# Side-chain swaps in a minibinder against Cas2

The starting design was an 81-residue helical minibinder set against the CRISPR-associated endoribonuclease Cas2 from the Patescibacteria group. All structures and changes in binding described here were computed, not measured.

Target sequence: MKRNEIGEKILSGLCDLFSTAEIIFSRDSLWKKMQRLGGAPDRRSFMRSFNSLQRSGFWRLSKKGSYQLTTKGIAKLERLGFSRSIKKQKWDGLWRIIIFDISEDKKAAREALRQKLKRFGFYHLQKSVFVLPYDCEKEIAALADFFEANDSIEYITAKTLGNKEREIKDFFNL

Starting binder: MNDLEATPEDEKDFDKKFKEFKALIKEYEKNRGGSKELKEKLKKAIRHAYFEVVFLPPESLFDRVLDDTELLDSYYSIIKD

This is the structural model for those sequences.
């Protein structure tokens, strides 16, 4: 596992802790909590990556002697939490199909949405039809709100995809 | 898939969006004493611009937002105002 991947894993672990509003008092206590959540690196690798994230400005030591997220850390976690929500889940056997019909007068927004779905790992089935095996309804709703396109985006669940299903399973390694 | 490298088109679009985000932050700071209605309008626009530079761009372009600590401090101060 690369150093960047360990750092992202540490920040990803904090997403769950942050949602519980727990305060982190020491590096050892954070590492122990990540052990309980599963998938923590060995302690030495953790400390190296934690120190690197601190030097990069993601958190700082507070006056009270605890570590606190900086605004840089918060922004990174928000982006990471968004990306995590639409990646790697246990597959439930259902396909999520995103269809959008965004008008020509919003061509730039339509292209931006298309590019973003590709970057999030959606399979591009047709011009404005995208497929993902994972639940992403909240993320799609957020994109629809942002693009002011709620009436122009459909979120469909399906059991099968027909002729292309094997190709799409291969794309997602399922 | 991976977060792909930024294309020249990505960079051009991001530069425009980042400039707009900064300008909106400046506009809010000029109008902190303004009406509640104006401030809420600006906050909405600022949240929208934040989405464009934090969530939508490739990682390398997002790193430019992360490196501007004062801008991020201003953003979070505005959202809490």
């Amino acid at each position: 596992m690369k150093r960047n991947e360990i750092g992202e894993k540490i920040l990803s672990g904090l997403c769950d802790l942050f949602s519980t509003a727990e305060i982190i008092f020491s590096r050892d206590s954070l590492w122990k909590k990540m052990q309980r959540l599963g998938g923590a690196p060995d302690r030495r690798s953790f400390m190296r990556s934690f120190n690197s994230l601190q030097r990069s400005g993601f958190w700082r030591l507070s006056k009270k002697g605890s570590y606190q997220l900086t605004t840089k850390g918060i922004a990174k976690l928000e982006r990471l939490g968004f990306s995590r929500s639409i990646k790697k889940q246990k597959w439930d056997g259902l396909w999520r199909i995103i269809i959008f019909d965004i008008s020509e007068d919003k061509k730039a927004a339509r292209e931006a949405l298309r590019q973003k779905l590709k970057r999030f790992g959606f399979y591009h089935l047709q011009k404005s039809v995208f497929v993902l095996p994972y639940d992403c309804e909240k993320e799609i709703a957020a994109l629809a709100d942002f693009f002011e396109a709620n009436d122009s985006i459909e979120y469909i669940t399906a059991k099968t995809l027909g002729n292309k299903e094997r190709e799409i399973k291969d794309f997602f390694n399922l | 898939m991976n977060d792909l490298e930024a294309t020249p088109e990505d960079e051009k679009d991001f530069d425009k969006k980042f400039k707009e985000f900064k300008a909106l932050i400046k506009e809010y700071e000029k109008n902190r004493g303004g009406s509640k209605e104006l401030k809420e309008k600006l906050k909405k626009a600022i949240r929208h611009a934040y989405f464009e530079v934090v969530f939508l761009p490739p990682e390398s372009l997002f790193d430019r937002v992360l490196d501007d600590t004062e801008l991020l401090d201003s953003y979070y101060s505005i959202i809490k105002d």

Binder helix 2 and the following loop lay across a partly hydrophobic surface, with F51 against target L143 and F146, F55 against target E78, R79 and F82, and L56 against target K116 and F146. In helix 3, E59 formed salt bridges with target K76 and R79, while F62 and L66 rested along the same basic stretch. Helix 4 met the target around T71, and D10 in helix 1 paired with target R119.

Each variant was compared with the reference, the best design up to that point. All swaps were in the binder.

## E59→R/F62→D

With E59→R/F62→D, much predicted affinity was lost, and no reliable complex emerged. In the reference, both helix 3 residues engaged target K76 and R79, one by charge and one by packing. Arginine probably faced repulsion there, and aspartate offered little surface in place of the ring. The swaps were discarded.

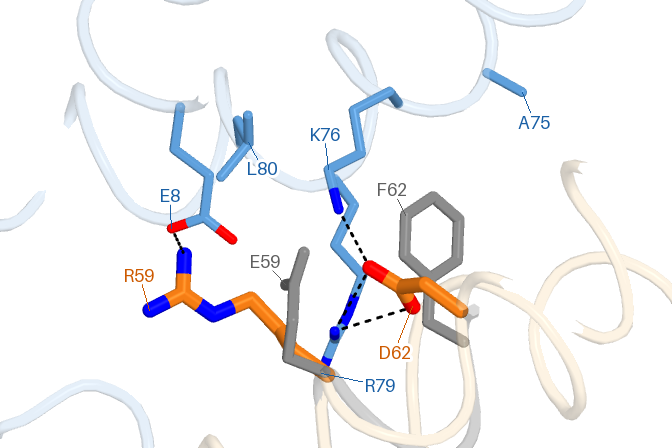
E59→R/F62→D near target K76 and R79, with old side chains in gray, new ones in orange and target residues in blue. The close-ups each come from a single predicted structure, whose polar contacts are dashed; the discussion ignores those that don't recur across predictions.

## R47→K/E52→L/Y76→F

Modelling placed R47→K/E52→L/Y76→F above the reference. In helix 2, K47 grazed target F146 where arginine had made no stable contact, and L52 touched that ring more lightly than glutamate had. In helix 4, F76 gave up the hydrogen bond to target E78 but stayed against target T71 and I74. Removing a charge beside an aromatic surface may have helped, though the contacts offered no clear explanation. This variant became the reference.

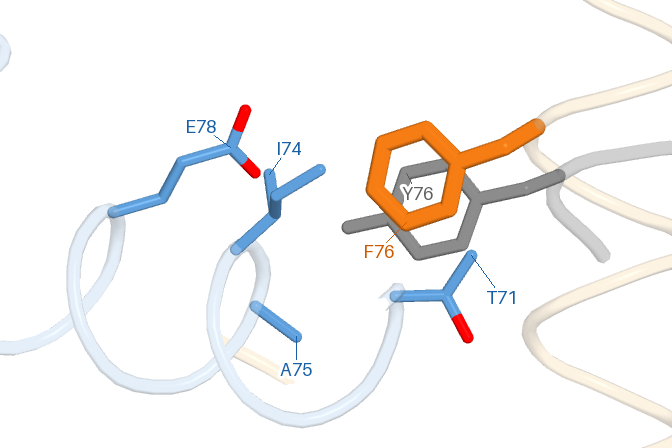
Y76→F beside target T71, I74 and E78.

## F51→S/F76→L

For F51→S/F76→L, binding was expected to fall sharply, and the binder found no dependable placement. F51 in helix 2 had covered target L143 and F146, and F76 had covered target T71 and I74. Two separate patches lost a ring at once, so neither swap could be blamed alone. Neither was kept.

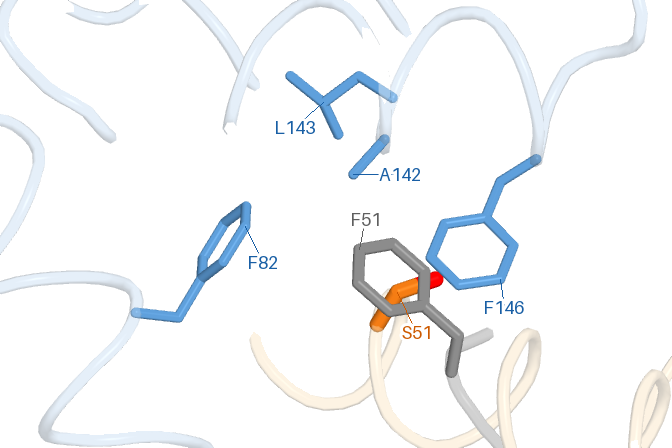
F51→S, overlaid on the earlier pose, near target L143 and F146.

## P58→K/E59→K/F62→T

P58→K/E59→K/F62→T made the binder bind far worse in the prediction. Loop residue K58 still lay against target R119, as proline had, but now brought a like charge to it. K59 replaced the salt bridges with a positive charge near target K76, and T62 reached only target R79. Binder D10 lost its pairing with target R119, while binder D67 gained one with target K72. Repulsion plausibly contributed, and the reference stood.

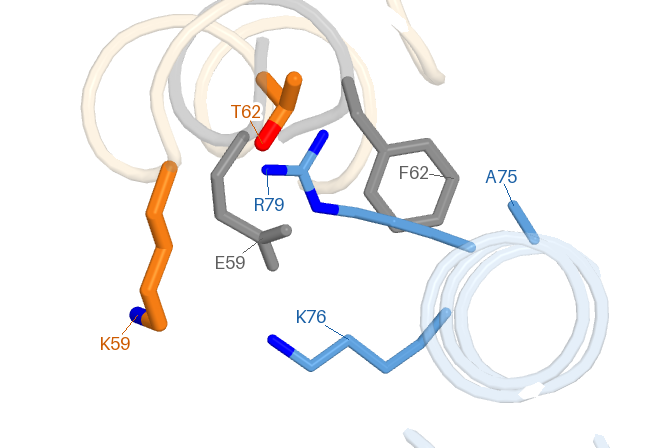
F62→T and E59→K beside target K76 and R79.

## F55→Q/E59→Q/L66→R

The F55→Q/E59→Q/L66→R variant was predicted to be much less able to bind and gave no trustworthy pose. It removed the helix 2 ring lying on target E78, R79 and F82, neutralized position 59, and put arginine where leucine had rested on target K72 and K76. Lost packing and added positive charge were both plausible causes. The variant was dropped.

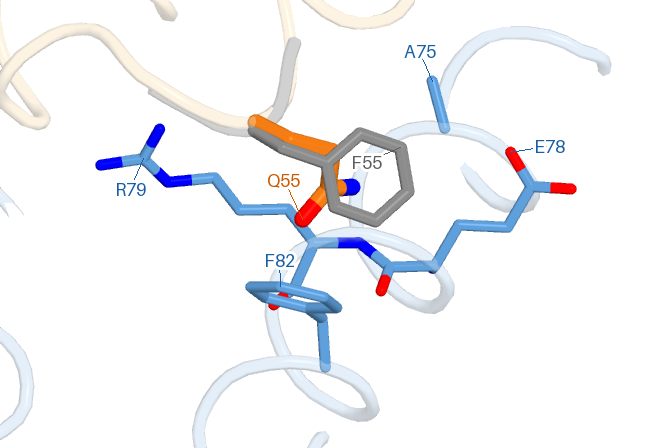
F55→Q, overlaid on the earlier pose, near target E78, R79 and F82.

## P58→Y/E59→K

As a result of P58→Y/E59→K, predicted affinity declined. Y58 kept the packing on target R119 and added a hydrogen bond, but K59 lost both salt bridges and only brushed target R79. Binder L52 and L56 gained backbone hydrogen bonds, while binder L66 left target K76. A lysine facing basic residues may have outweighed the new contacts. The reference was retained.

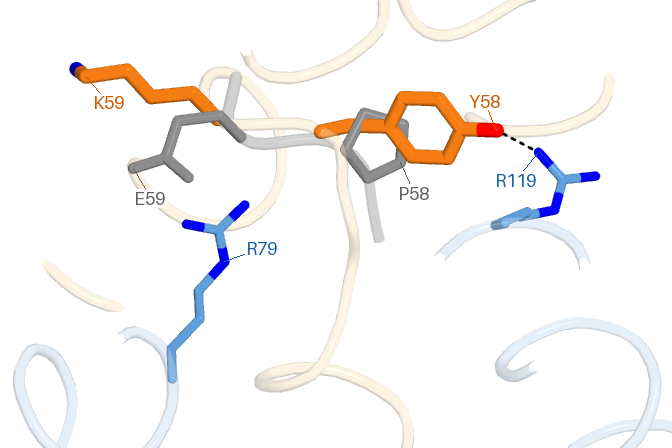
P58→Y/E59→K near target R79 and R119, with the old binder overlaid on the new pose.

## D10→E/F76→Y

The computed comparison put D10→E/F76→Y about level with the reference. The longer E10 preserved the salt bridge to target R119. Y76 kept the packing on target T71 and I74 and restored the hydrogen bond to target E78, which suggested that the hydroxyl mattered little. Neither swap was adopted here.

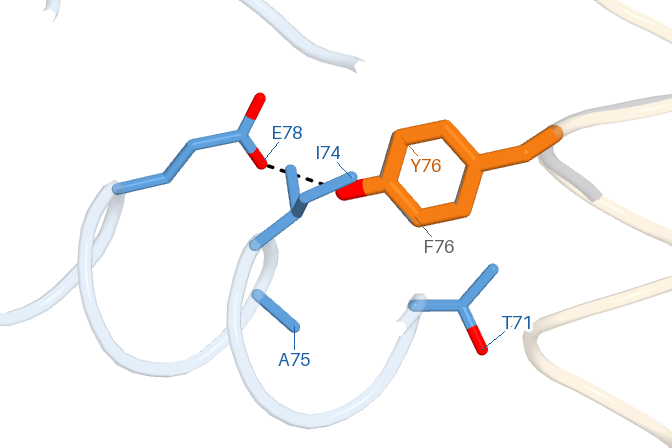
F76→Y near target T71, I74 and E78, with the old binder overlaid on the new pose.

## N2→D/V54→I

With N2→D/V54→I, binding was expected to stay roughly unchanged. Near the N-terminus, position 2 went from skimming target R119 to forming a salt bridge with target R79. I54 in helix 2 kept valine's hydrogen bond to target R79, a backbone contact that either residue could supply. A salt bridge from a presumably mobile tail seemed to add little, and the variant was not carried forward.

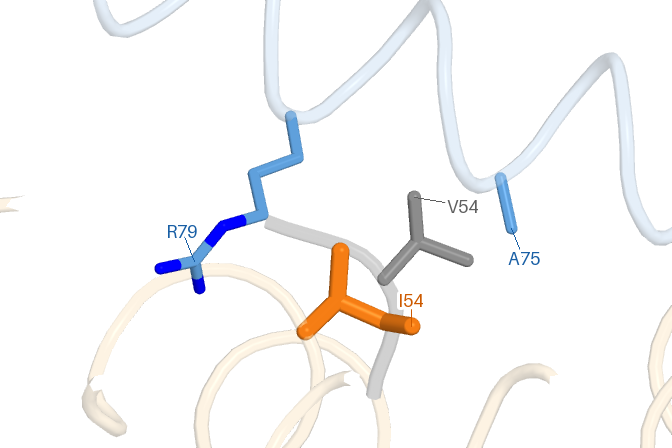
V54→I beside target A75 and R79.

## L66→I/D73→Y

L66→I/D73→Y greatly weakened predicted binding, leaving no credible complex. L66 had lain on target K72 and K76, and D73 in helix 4 had hydrogen-bonded to target T71. Isoleucine branches closer to the backbone and may have fitted helix 3 less well, while tyrosine replaced a compact hydrogen-bond partner with a bulky one. Both were rejected.

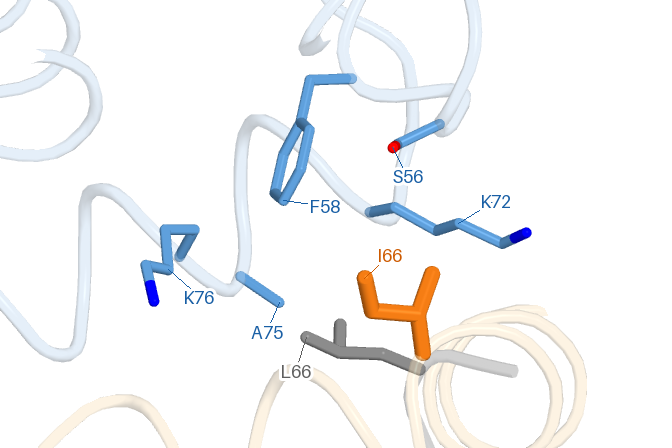
L66→I near target F58, K72 and K76.

## V54→D/F62→W/L66→W

The V54→D/F62→W/L66→W variant was modelled as far less able to bind, and its position on the target was uncertain. Tryptophans replaced the helix 3 residues lying on target K72, K76 and R79, possibly crowding that surface. Aspartate may also have unsettled the end of helix 2, where the V54 backbone had bonded to target R79. The reference was unchanged.

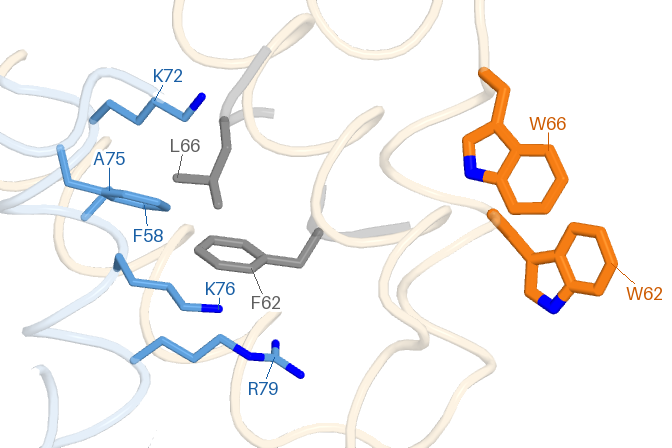
F62→W and L66→W, overlaid on the earlier pose, near target K72, K76 and R79.

## V54→E/L56→E

V54→E/L56→E brought a large loss of predicted affinity, with no reliable pose. V54 had bonded to target R79 through its backbone, and loop residue L56 had rested on target K116. Although those partners were basic, the surrounding surface included target F82, L143, F146 and F147, where burying carboxylates would probably be costly. The swaps were set aside.

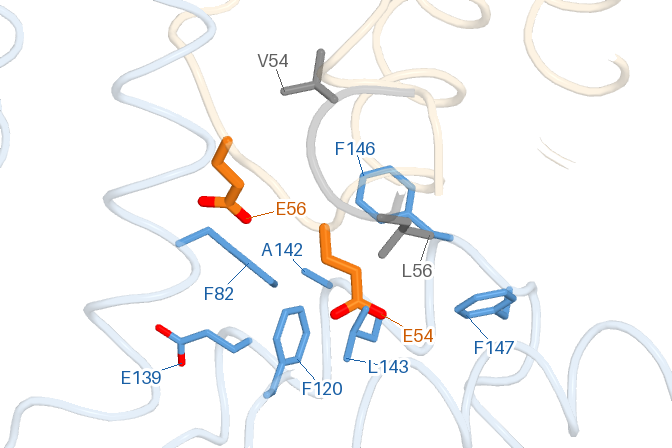
L56→E and V54→E, overlaid on the earlier pose, near target F82, L143, F146 and F147.

## D10→E/E59→S

Modelling placed D10→E/E59→S roughly even with the reference. E10 again paired with target R119. S59 gave up the salt bridges to target K76 and R79 and only grazed the latter. Those bridges therefore appeared dispensable, and earlier losses involving position 59 more likely reflected added positive charge or the accompanying swaps. The reference stayed in place.

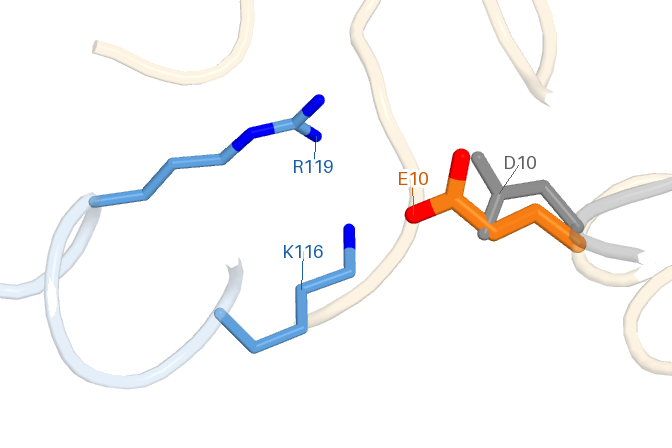
D10→E near target K116 and R119, with the old binder overlaid on the new pose.

## L66→F/L72→D/F76→Y

For L66→F/L72→D/F76→Y, binding was expected to drop steeply, and no convincing complex formed. Tyrosine had already been tolerated at position 76, which pointed to the other swaps. Aspartate removed the nonpolar helix 4 contact with target T71, K72 and A75, and phenylalanine changed the shape presented to target K72 and K76. The variant was discarded.

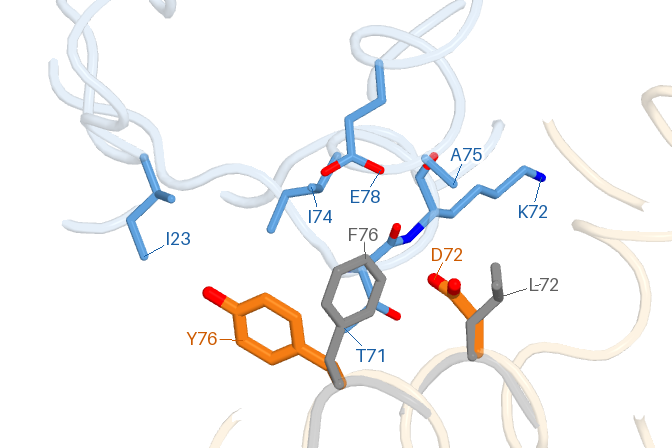
F76→Y and L72→D, overlaid on the earlier pose, near target T71, K72, I74 and A75.

## D10→E/F51→G

D10→E/F51→G made the binder bind better in the prediction. E10 held the salt bridge to target R119, while G51 gave up the ring's packing on target L143 and F146 and only skimmed target F146 and F147. Binder Y50 now lay on target F146, and binder M1 and N2 reached target R119.

D10→E had appeared in two level variants, so glycine was the likelier contributor, although it was never tested alone. Removing the ring may have let helix 2 settle differently. The result also meant that losing this ring was unlikely to explain F51→S/F76→L by itself. Both swaps entered the reference.

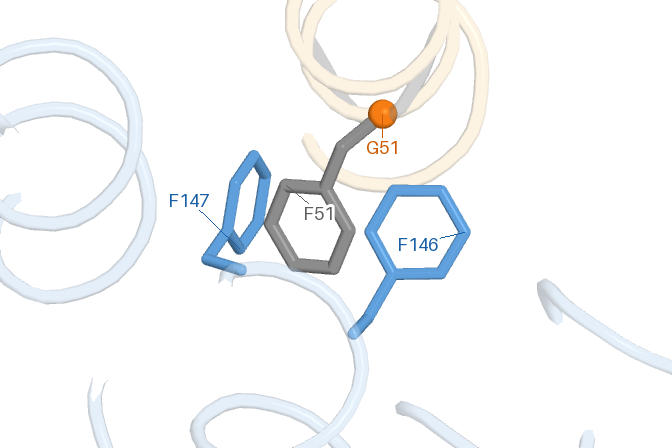
F51→G near target F146 and F147, with the old binder overlaid on the new pose.

## K47→Q/P57→R

The K47→Q/P57→R variant was predicted to be much less able to bind. K47 had by now come to rest on target F146, which glutamine only brushed. Loop residue R57 kept the backbone hydrogen bond to target R79, but binder V54, L56 and P58 lost packing on target R79, A112 and R119, respectively. An arginine between basic target residues may have displaced the loop. Neither swap was kept.

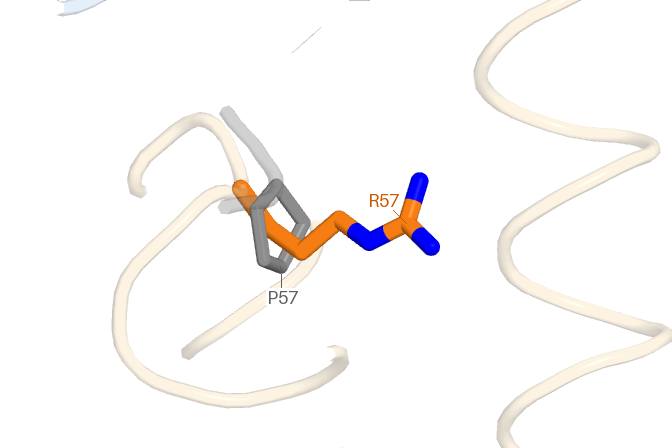
P57→R, with the old binder overlaid on the new pose and no target residue near enough to be drawn.

## H48→F/P57→V

With H48→F/P57→V, predicted affinity was gained. In helix 2, histidine had lain only on target F147, whereas phenylalanine also reached target K106 and A109. V57 retained the backbone hydrogen bond to target R79, so proline was not required for it. Binder L52 gained packing on target A108 and A109, and binder L56 on target L113. Broader nonpolar coverage was a plausible reason, with the credit shared between the swaps. This variant became the reference.

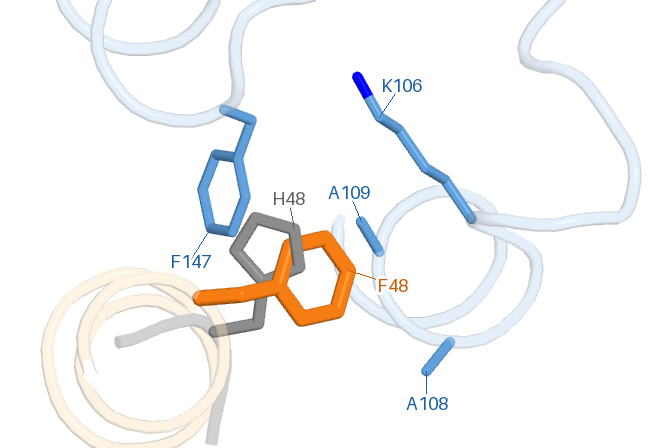
H48→F beside target K106, A109 and F147.

## L66→K/D73→R

The computed comparison put L66→K/D73→R far below the reference, with no dependable pose. Lysine replaced the leucine resting on target K72 and K76, and arginine replaced the aspartate bonded to target T71. Both added positive charge near target lysines, making repulsion a reasonable inference. The swaps were rejected.

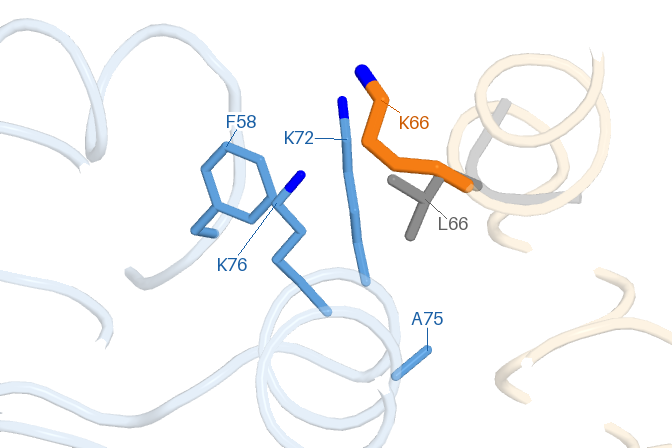
L66→K, overlaid on the earlier pose, near target F58, K72 and K76.

## The final design

The best design carried D10→E/R47→K/H48→F/F51→G/E52→L/P57→V/Y76→F. It was predicted to bind far better than the start, and its interface was modelled with confidence.

Final binder: MNDLEATPEEEKDFDKKFKEFKALIKEYEKNRGGSKELKEKLKKAIKFAYGLVVFLVPESLFDRVLDDTELLDSYFSIIKD

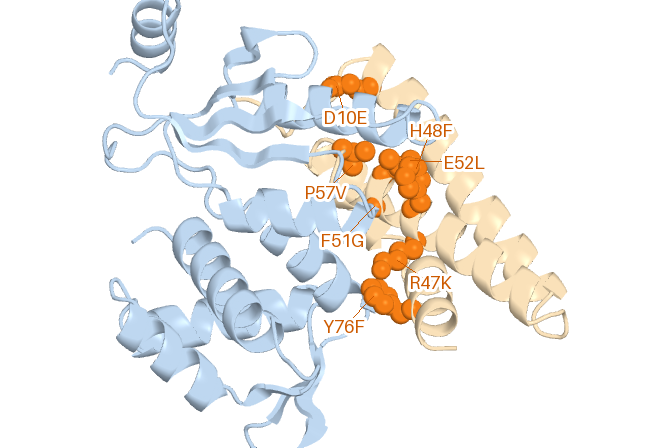
The whole final complex, with the target in pale blue, the binder in pale orange and side chains that differ from the start as orange spheres.

## What the predictions favor

The predictions favored a nonpolar face on helix 2 and its loop. Binder F48, L52 and L56 covered the target surface around A109, L113 and F147, and binder F55 spanned target F82, L143 and F146 as well as E78 and R79. Glycine was compatible with this fit at binder position 51, as was valine at 57, whose backbone joined that of V54 in bonding to target R79.

Along the target helix from T71 to R79, the favored binder kept F62, L66, L72, D73 and an aromatic ring at 76. Every variant that changed position 62 or 66 was predicted to bind far worse, even with other hydrophobic residues, although each carried further swaps. Either acid at binder position 10 paired with target R119, and position 59 tolerated glutamate or serine.

The predictions disfavored variants with positive charge at binder positions 57 to 59, 66 or 73, or with acids at 54, 56, 62 or 72. Extra hydrogen bonds and salt bridges did not reliably improve predicted binding. Overall, the models favored close nonpolar packing, with neutral or acidic residues facing the target's basic rim.